# Substitutions in an antibody Fv against UniProt Q58428

The target is the protein with UniProt accession Q58428, or one domain of it: SGGKDINYIEVNYEIKKGSLFPPGFVDCNENISYNDEVVLIKDDTFLGIGRALMSGFEMKKAKHGALVNIRNVKS

The starting Fv, with each chain numbered sequentially: VH: QITLKESGPTLVKPTQTLTLTCSFSGFSLTTSGMGVGWIRQPPGKALEWLALIDWDDDKYHTTSLKTRLTISKDTSKNQVVLTMTNMDPVDTATYYCAREYYDFWSGSDAFDIWGQGTTVTVSS VL: ELVLTQPPSVSAAPGQKVTISCSGSSSNIENNYVSWYQQLPGTAPKLLIYENNKRPSGIPDRFSGSKSGTSATLGITGLQTGDEADYYCGTWDTYLRAYVFGGGTELTVL

The two are predicted to dock like this:
């Protein structure tokens, strides 16, 4: 979308605190950097906040390991 | 029954290239979620992960040895080959291959089946 | 300089309980699944625990795993002399893009 400057990560499930792994990942801003604060969304709905464990470019290709440390989930 | 077996030379000279083959049966690297990794263990020391190749031919190497390691597979022969260049006496170790089982749904992985290991001595 | 730190050795009497710790960081233990491996003397390692706390078929329930923050723990109850082995934690490290093992813990049953 037009929100390329926002550190978004799109997921396919309702998240909880913990980790986002590749099977739950849909898409992201590829310009996210390691250790950036990120917003997690599903169907354009804000779900929570996390910290990137790799770059957005790397997230799009990753098969192993956690992508995001999910720190806060919207209640 | 799933098995893996390491083969290759047991003695190499410093600076030579080591080539090890992992021959396995009971699974295929064409199956999603399957991988084969190499782990070594110097005498009396800890396990050290070296490299991994998965079903999609993605390859991973320990950072400190990345320039010395090459990993490849031949899925028709159920074999994975590890090549390590410029061997040194400190590389003397038992080398294991092991199946990496990747749970495609959760994203977890583990080395669930190991070979018996092959001991490689690097000496002049 | 180990990424995952374990005590070098632990000991306890037959029938007793022991715990083995594994300390790491946010790029590994905190955010990734932890596995434990048992290496009996003269043998290849064997998977003991996966996904932090799950046991493969054939592993008795006196072996257990847990994780809190950047630390994981292997618990062994009802110790037997056959449990004398080296124990390793292992996990993916997202930052290194590599699998890492701890330094290992030698269990002695006295």
């Amino acid at each position: 979308s037009g929100g390329k400057d926002i550190n978004y990560i799109e997921v396919n499930y309702e998240i909880k605190k913990g980790s986002l792994f590749p099977p739950g990942f849909v898409d992201c801003n590829e310009n996210i950097s390691y250790n950036d604060e990120v917003v997690l969304i599903k169907d354009d709905t804000f779900l929570g906040i996390g910290r990137a464990l790799m770059s957005g470019f790397e997230m799009k290709k990753a098969k192993h390991g956690a992508l995001v440390n999910i720190r806060n989930v919207k209640s | 029954q799933i098995t893996l077996k390491e083969s290759g030379p047991t003695l190499v000279k410093p600076t030579q290239t080591l080539t090890l083959t992992c021959s396995f049966s009971g699974f295929s690297l064409t199956t999603s979620g399957m991988g084969v990794g190499w782990i070594r263990q110097p005498p009396g020391k800890a396990l050290e992960w070296l490299a991994l190749i998965d079903w999609d031919d993605d390859k991973y190497h320990t950072t400190s040895l990345k320039t010395r390691l090459t990993i490849s597979k031949d899925t028709s022969k159920n074999q994975v080959v590890l090549t390590m260049t410029n061997m040194d006496p400190v590389d003397t170790a038992t080398y294991y291959c092991a199946r990496e089982y990747y749970d495609f749904w959760s994203g977890s992985d583990a080395f669930d089946i190991w070979g018996q290991g092959t001991t490689v001595t690097v000496s002049s | 300089e180990l990424v995952l730190t374990q005590p070098p050795s632990v000991s306890a009497a037959p029938g007793q309980k022991v715990t083995i710790s594994c300390s790491g960081s946010s790029s590994n233990i905190e955010n990734n699944y932890v596995s434990w491996y048992q290496q009996l003397p003269g043998t290849a390692p064997k998977l003991l625990i996966y996904e932090n706390n799950k046991r493969p078929s054939g592993i008795p329930d006196r072996f257990s795993g847990s994780k809190s923050g950047t630390s994981a723990t292997l618990g062994i109850t009802g110790l037997q002399t056959g449990d004398e082995a080296d124990y390793y934690c292992g996990t993916w490290d997202t930052y290194l893009r590599a699998y890492v093992f701890g330094g290992g813990t030698e269990l002695t049953v006295l």

All structures and outcomes here come from computed predictions, not measurements.

## Step 1: light-chain Glu51Asp/Ala98Val

Problem: Neither original residue holds a target contact. How does this pair affect recognition?

Solution: Predicted recognition suffers slightly, so the starting design remains the baseline. The replacements make no lasting contact either. Hydrogen bonds to target His64 rearrange, but the contacts offer no clear cause.

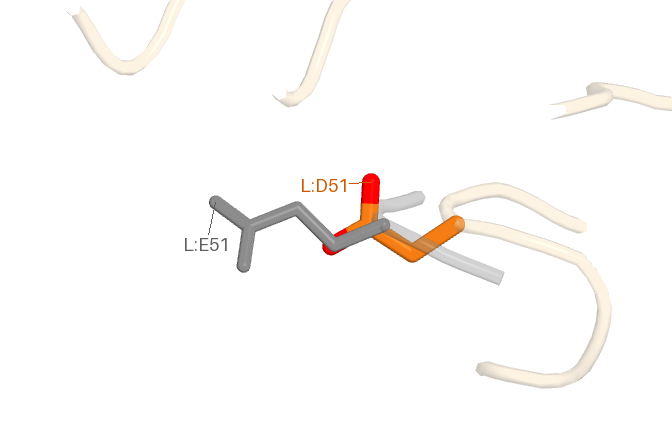
Light-chain Glu51Asp, old side chain gray and new orange, with no target residue (blue in other close-ups) near enough to draw. Here and below, any dashes link polar atoms that lie close in one sampled model; a bond that most other predictions lack is treated as absent in the text.

## Step 2: heavy-chain Thr30Ser/Met34Val, light-chain Thr94Ser

Problem: Of these, only light-chain Thr94 engages the target, resting on Leu53 and hydrogen-bonding to the Ala66 backbone. Is the variant a worse binder than the baseline?

Solution: No, it is predicted to bind far better and becomes the baseline. Light-chain Ser94 keeps the hydrogen bond without the packing. Heavy-chain Glu100 now bonds to target His64, and heavy-chain Trp105 meets target Pro23. The loops may settle better, though no substitution can be credited alone.

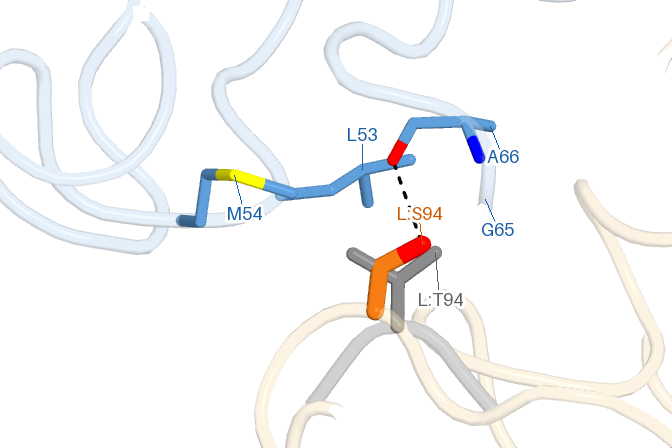
Light-chain Thr94Ser beside target Leu53, Met54, Gly65 and Ala66.

## Step 3: heavy-chain Leu52Thr, light-chain Asn31Val/Tyr95Ile

Problem: Heavy-chain Leu52 grazes target His64. Light-chain Asn31 hydrogen-bonds to target Ser19 and touches Leu53 and Asn69, while light-chain Tyr95 lies against target Tyr34. Would you regret ordering this variant?

Solution: Probably; predicted binding worsens, and the baseline stays. Light-chain Ile95 still meets target Tyr34, but light-chain Val31 bonds to target Ser19 only through its backbone. Losing the polar side chain may contribute.

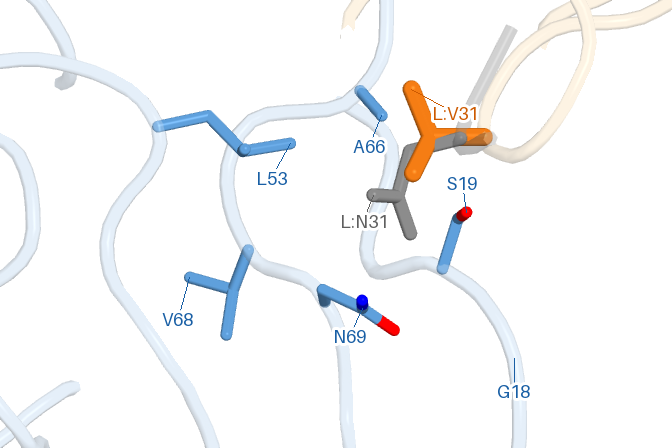
Light-chain Asn31Val near target Ser19, Leu53, Ala66 and Asn69.

## Step 4: heavy-chain Tyr102Leu/Phe104Val/Ser106Ile

Problem: Heavy-chain Tyr102 touches target His64 and bonds to the Lys63 backbone. Its loop neighbours Phe104 and Ser106 rest on target Pro23 and brush Phe21, respectively. What happens to binding?

Solution: No meaningful shift is predicted, and the baseline stands. Heavy-chain Leu102 still touches target His64, while the other replacements make only glancing contact. These aromatic rings appear dispensable in this combination.

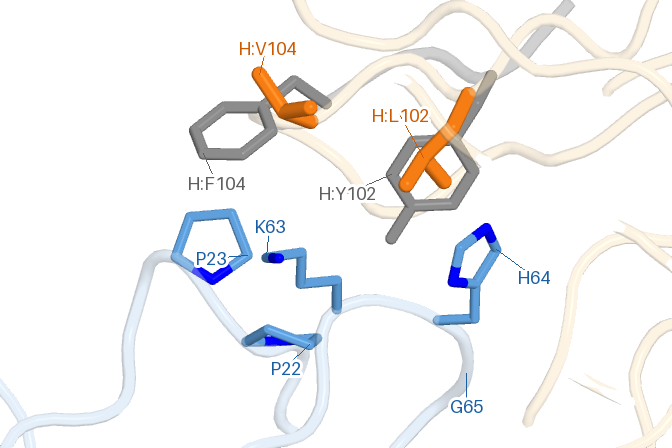
Heavy-chain Tyr102Leu/Phe104Val with target Pro22, Pro23, Lys63, His64 and Gly65.

## Step 5: heavy-chain Ser30Thr/Val34Met/Asp109Glu, light-chain Glu51Asp

Problem: Only heavy-chain Asp109 reaches the target, skimming His64. True or false: variant and baseline bind about equally?

Solution: False; the variant is predicted to bind better and is carried forward. Heavy-chain Glu109 hydrogen-bonds to target His64 and presses against it, and heavy-chain Phe104 gains target Pro22. Glutamate's longer reach may help, but four substitutions arrive together.

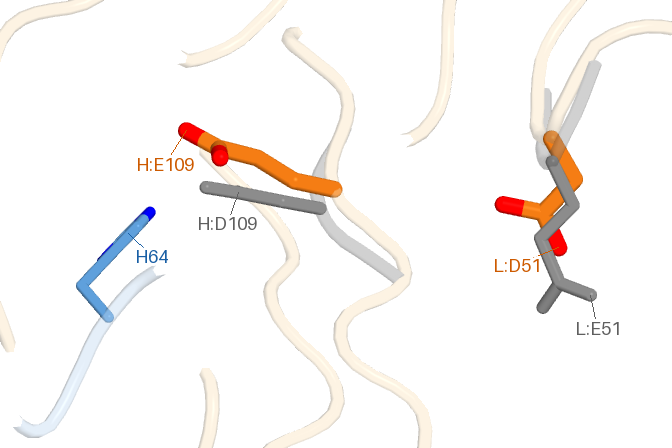
Heavy-chain Asp109Glu and light-chain Glu51Asp, with target His64.

## Step 6: heavy-chain Asp54Tyr/Glu109Asp

Problem: Heavy-chain Asp54 has no stable target contact, while Glu109 grips target His64. Does this pair hurt binding?

Solution: Yes, modelled binding falls, and the baseline is kept. Both new residues hydrogen-bond to target His64, but heavy-chain Asp109 lacks glutamate's packing and heavy-chain Asp58 loses its salt bridge to target Lys63. These losses may outweigh the tyrosine's new contacts.

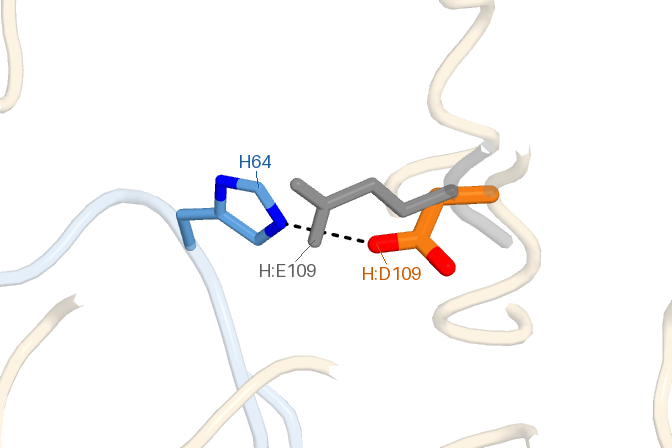
Heavy-chain Glu109Asp beside target His64.

## Step 7: heavy-chain Ser108Tyr/Glu109Asp

Problem: Heavy-chain Ser108 has no regular target partner, whereas Glu109 holds target His64. How does recognition respond?

Solution: Predicted recognition probably suffers, so the baseline remains. Heavy-chain Tyr108 finds no partner and Asp109 only skims target His64, suggesting that nothing compensates for the shorter side chain.

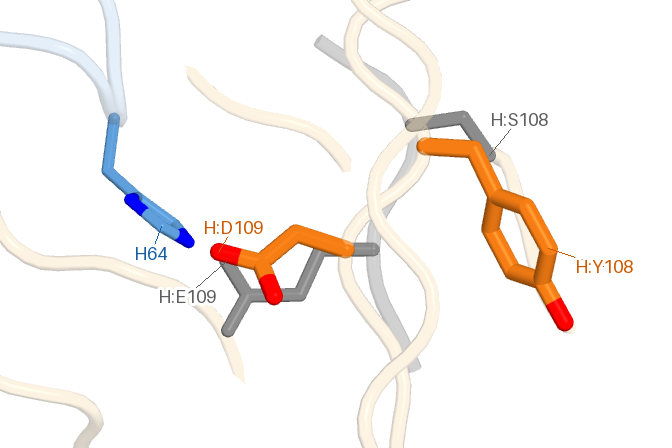
Heavy-chain Ser108Tyr/Glu109Asp with target His64.

## Step 8: heavy-chain Tyr102His, light-chain Asn31Gln/Trp92Asn

Problem: Heavy-chain Tyr102 and light-chain Trp92 both contact target His64 and Gly65, and light-chain Asn31 engages target Ser19, Leu53 and Asn69. Does replacing them make a worse binder?

Solution: Yes, it is predicted to bind far worse and is set aside. The antibody cannot be placed reliably on the target, so its contacts cannot be read. Altering three interface residues together plausibly removes too much support.

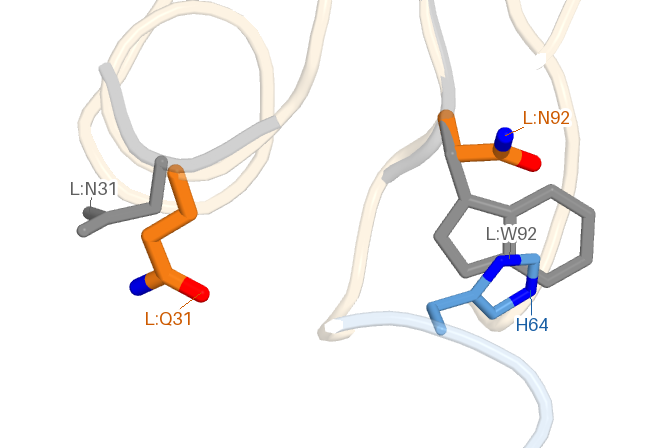
Light-chain Asn31Gln/Trp92Asn with target His64, the old binder overlaid on the new pose.

## Step 9: heavy-chain Glu109Asp, light-chain Leu96Lys/Arg97Gln

Problem: Heavy-chain Glu109 holds target His64, light-chain Leu96 has no persistent contact, and light-chain Arg97 forms a salt bridge with target Glu58. Is this an order you would regret?

Solution: No, predicted binding improves, giving a new baseline. Light-chain Gln97 and Trp92 now hydrogen-bond to the backbone of target His64. Heavy-chain Asp109 merely grazes that histidine, and light-chain Lys96 stays unengaged. The backbone bonds may more than repay the lost contacts.

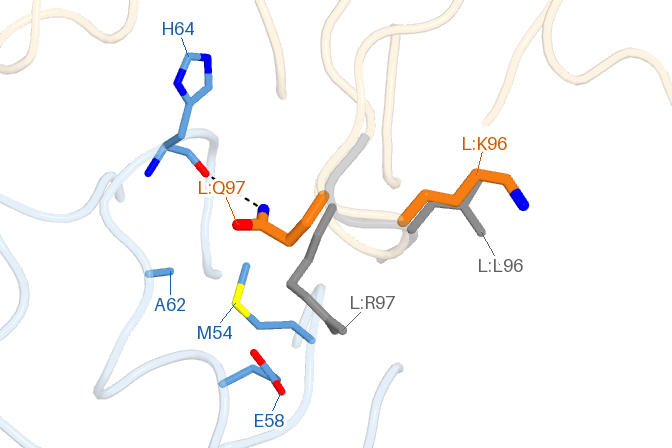
Light-chain Leu96Lys/Arg97Gln with target Met54, Glu58, Ala62 and His64.

## Step 10: light-chain Asn31His

Problem: Light-chain Asn31 bonds to target Ser19 and nestles against it, Leu53 and Asn69. What is the outcome of this lone substitution?

Solution: A large predicted reduction in binding, so asparagine stays. Light-chain His31 keeps the hydrogen bonds and adds one to target Asn69, but packing is lost on target Ser19 and, from the heavy chain, reduced on target Lys63 and His64. The bulkier ring may unseat the antibody, though the contacts hardly explain so large a drop.

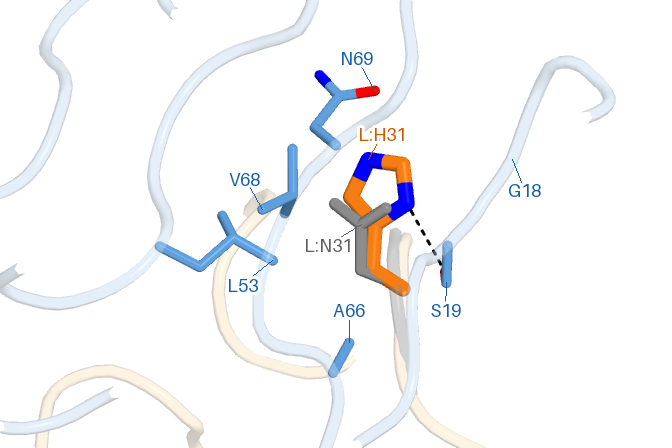
Light-chain Asn31His among target Ser19, Leu53, Ala66 and Asn69.

## Step 11: heavy-chain Asp109Gln, light-chain Gln97Arg

Problem: Heavy-chain Asp109 brushes target His64, and light-chain Gln97 bonds to that histidine's backbone. True or false: binding stays about equal?

Solution: False; predicted binding is slightly worse, and the baseline holds. Heavy-chain Gln109 remains marginal. Light-chain Arg97 regains target Glu58, but neither it nor light-chain Trp92 bonds to the target His64 backbone, apparently a poor trade.

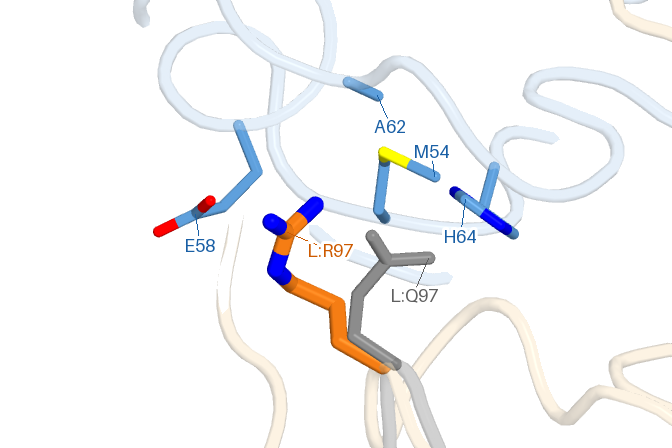
Light-chain Gln97Arg with target Met54, Glu58, Ala62 and His64.

## Step 12: heavy-chain Trp105Tyr, light-chain Tyr33Trp/Gln97Arg

Problem: Heavy-chain Trp105 rests on target Pro23, light-chain Tyr33 grazes target Phe21, and light-chain Gln97 bonds to target His64. Do these substitutions hurt?

Solution: Yes, computed binding weakens, leaving the baseline in place. The exchanged aromatics keep similar contacts. Light-chain Arg97 again pairs with target Glu58 as the bonds to the target His64 backbone vanish, a likely but unisolated cause.

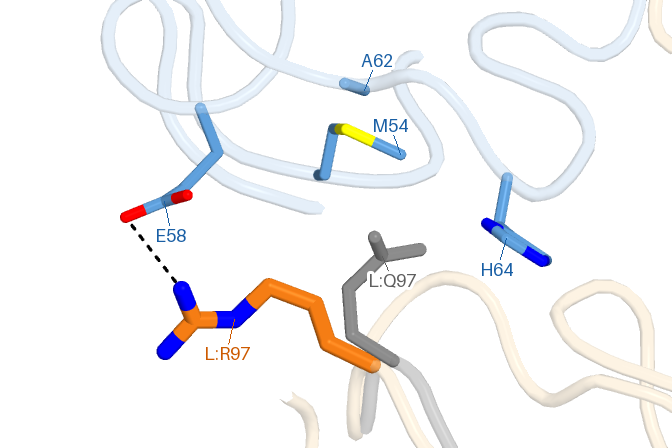
Light-chain Gln97Arg near target Glu58 and His64.

## Step 13: light-chain Ala98Gly

Problem: Light-chain Ala98 makes no lasting target contact. What does removing its methyl group do to recognition?

Solution: Predicted recognition looks essentially the same, and alanine stays. Glycine is equally unengaged, so the methyl seems to matter little.

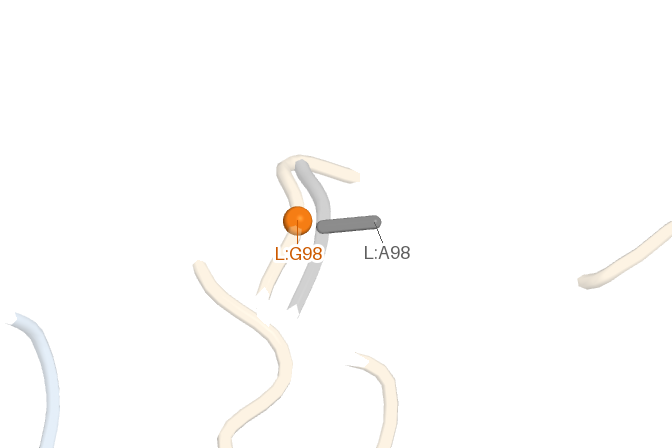
Light-chain Ala98Gly, with no target residue near enough to draw.

## Step 14: heavy-chain Trp55Tyr/Asp109Leu, light-chain Gln97Arg

Problem: Heavy-chain Trp55 lacks a steady partner, heavy-chain Asp109 skims target His64, and light-chain Gln97 bonds to that histidine's backbone. Is the variant worse than the baseline?

Solution: Yes, predicted binding is slightly worse, and the variant is dropped. Heavy-chain Tyr55 bonds to target Lys63, heavy-chain Leu109 leans on target His64, and light-chain Arg97 bridges to target Glu58. These gains seemingly fail to offset the lost bonds to the target His64 backbone.

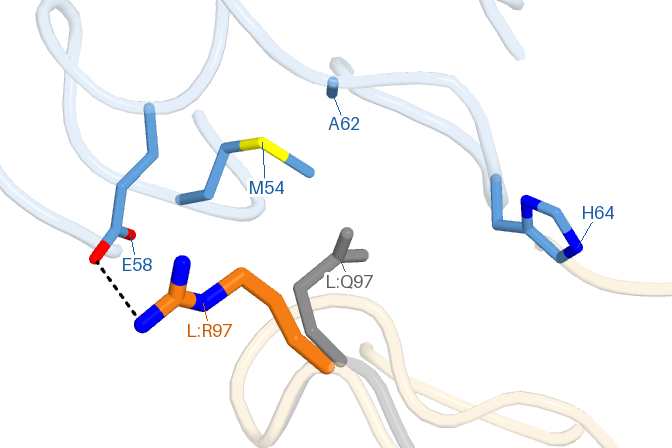
Light-chain Gln97Arg beside target Met54, Glu58, Ala62 and His64.

## The resulting design and what the target favors

The best design comes from step 9 and is predicted to bind far better than the start. It carries light-chain Glu51Asp/Thr94Ser/Leu96Lys/Arg97Gln, with the heavy chain back at its original sequence.

Its sequence: VH: QITLKESGPTLVKPTQTLTLTCSFSGFSLTTSGMGVGWIRQPPGKALEWLALIDWDDDKYHTTSLKTRLTISKDTSKNQVVLTMTNMDPVDTATYYCAREYYDFWSGSDAFDIWGQGTTVTVSS VL: ELVLTQPPSVSAAPGQKVTISCSGSSSNIENNYVSWYQQLPGTAPKLLIYDNNKRPSGIPDRFSGSKSGTSATLGITGLQTGDEADYYCGTWDSYKQAYVFGGGTELTVL

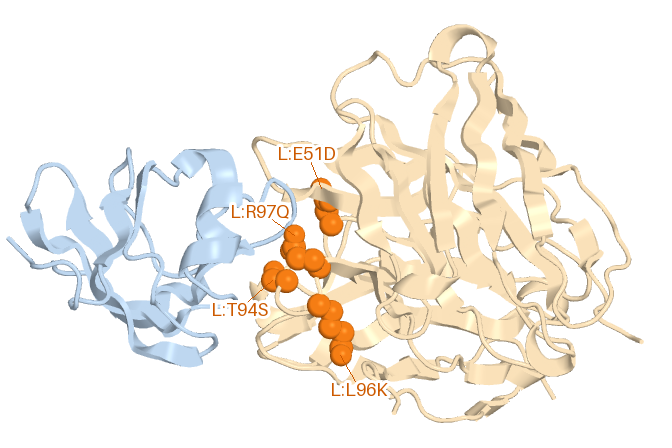
The final complex, target pale blue and binder pale orange, with side chains that differ from the start as orange spheres.

The predictions favor a binder that surrounds target Lys63 through Ala66. Acidic heavy-chain Asp56 and Asp58 pair with the lysine. Heavy-chain Tyr60 and Tyr102 and light-chain Trp92 enclose target His64, while heavy-chain Glu100 hydrogen-bonds to it. Neutral polar groups suit the target backbone here: light-chain Gln97 at target His64, and light-chain Asn32 and Ser94 at target Ala66.

Nearby, the predictions favor compact, polar asparagine at light-chain 31, facing target Ser19. Heavy-chain Phe104 and Trp105 cover the target's Pro22 and Pro23 patch, although smaller hydrophobic residues seem tolerated at heavy-chain 102 and 104. Glutamate at heavy-chain 109 may help, but the best design manages without it.

They disfavor histidine at light-chain 31 most clearly. Combined substitutions also argue against arginine at light-chain 97, despite its salt bridge, and against replacing several central contact residues at once.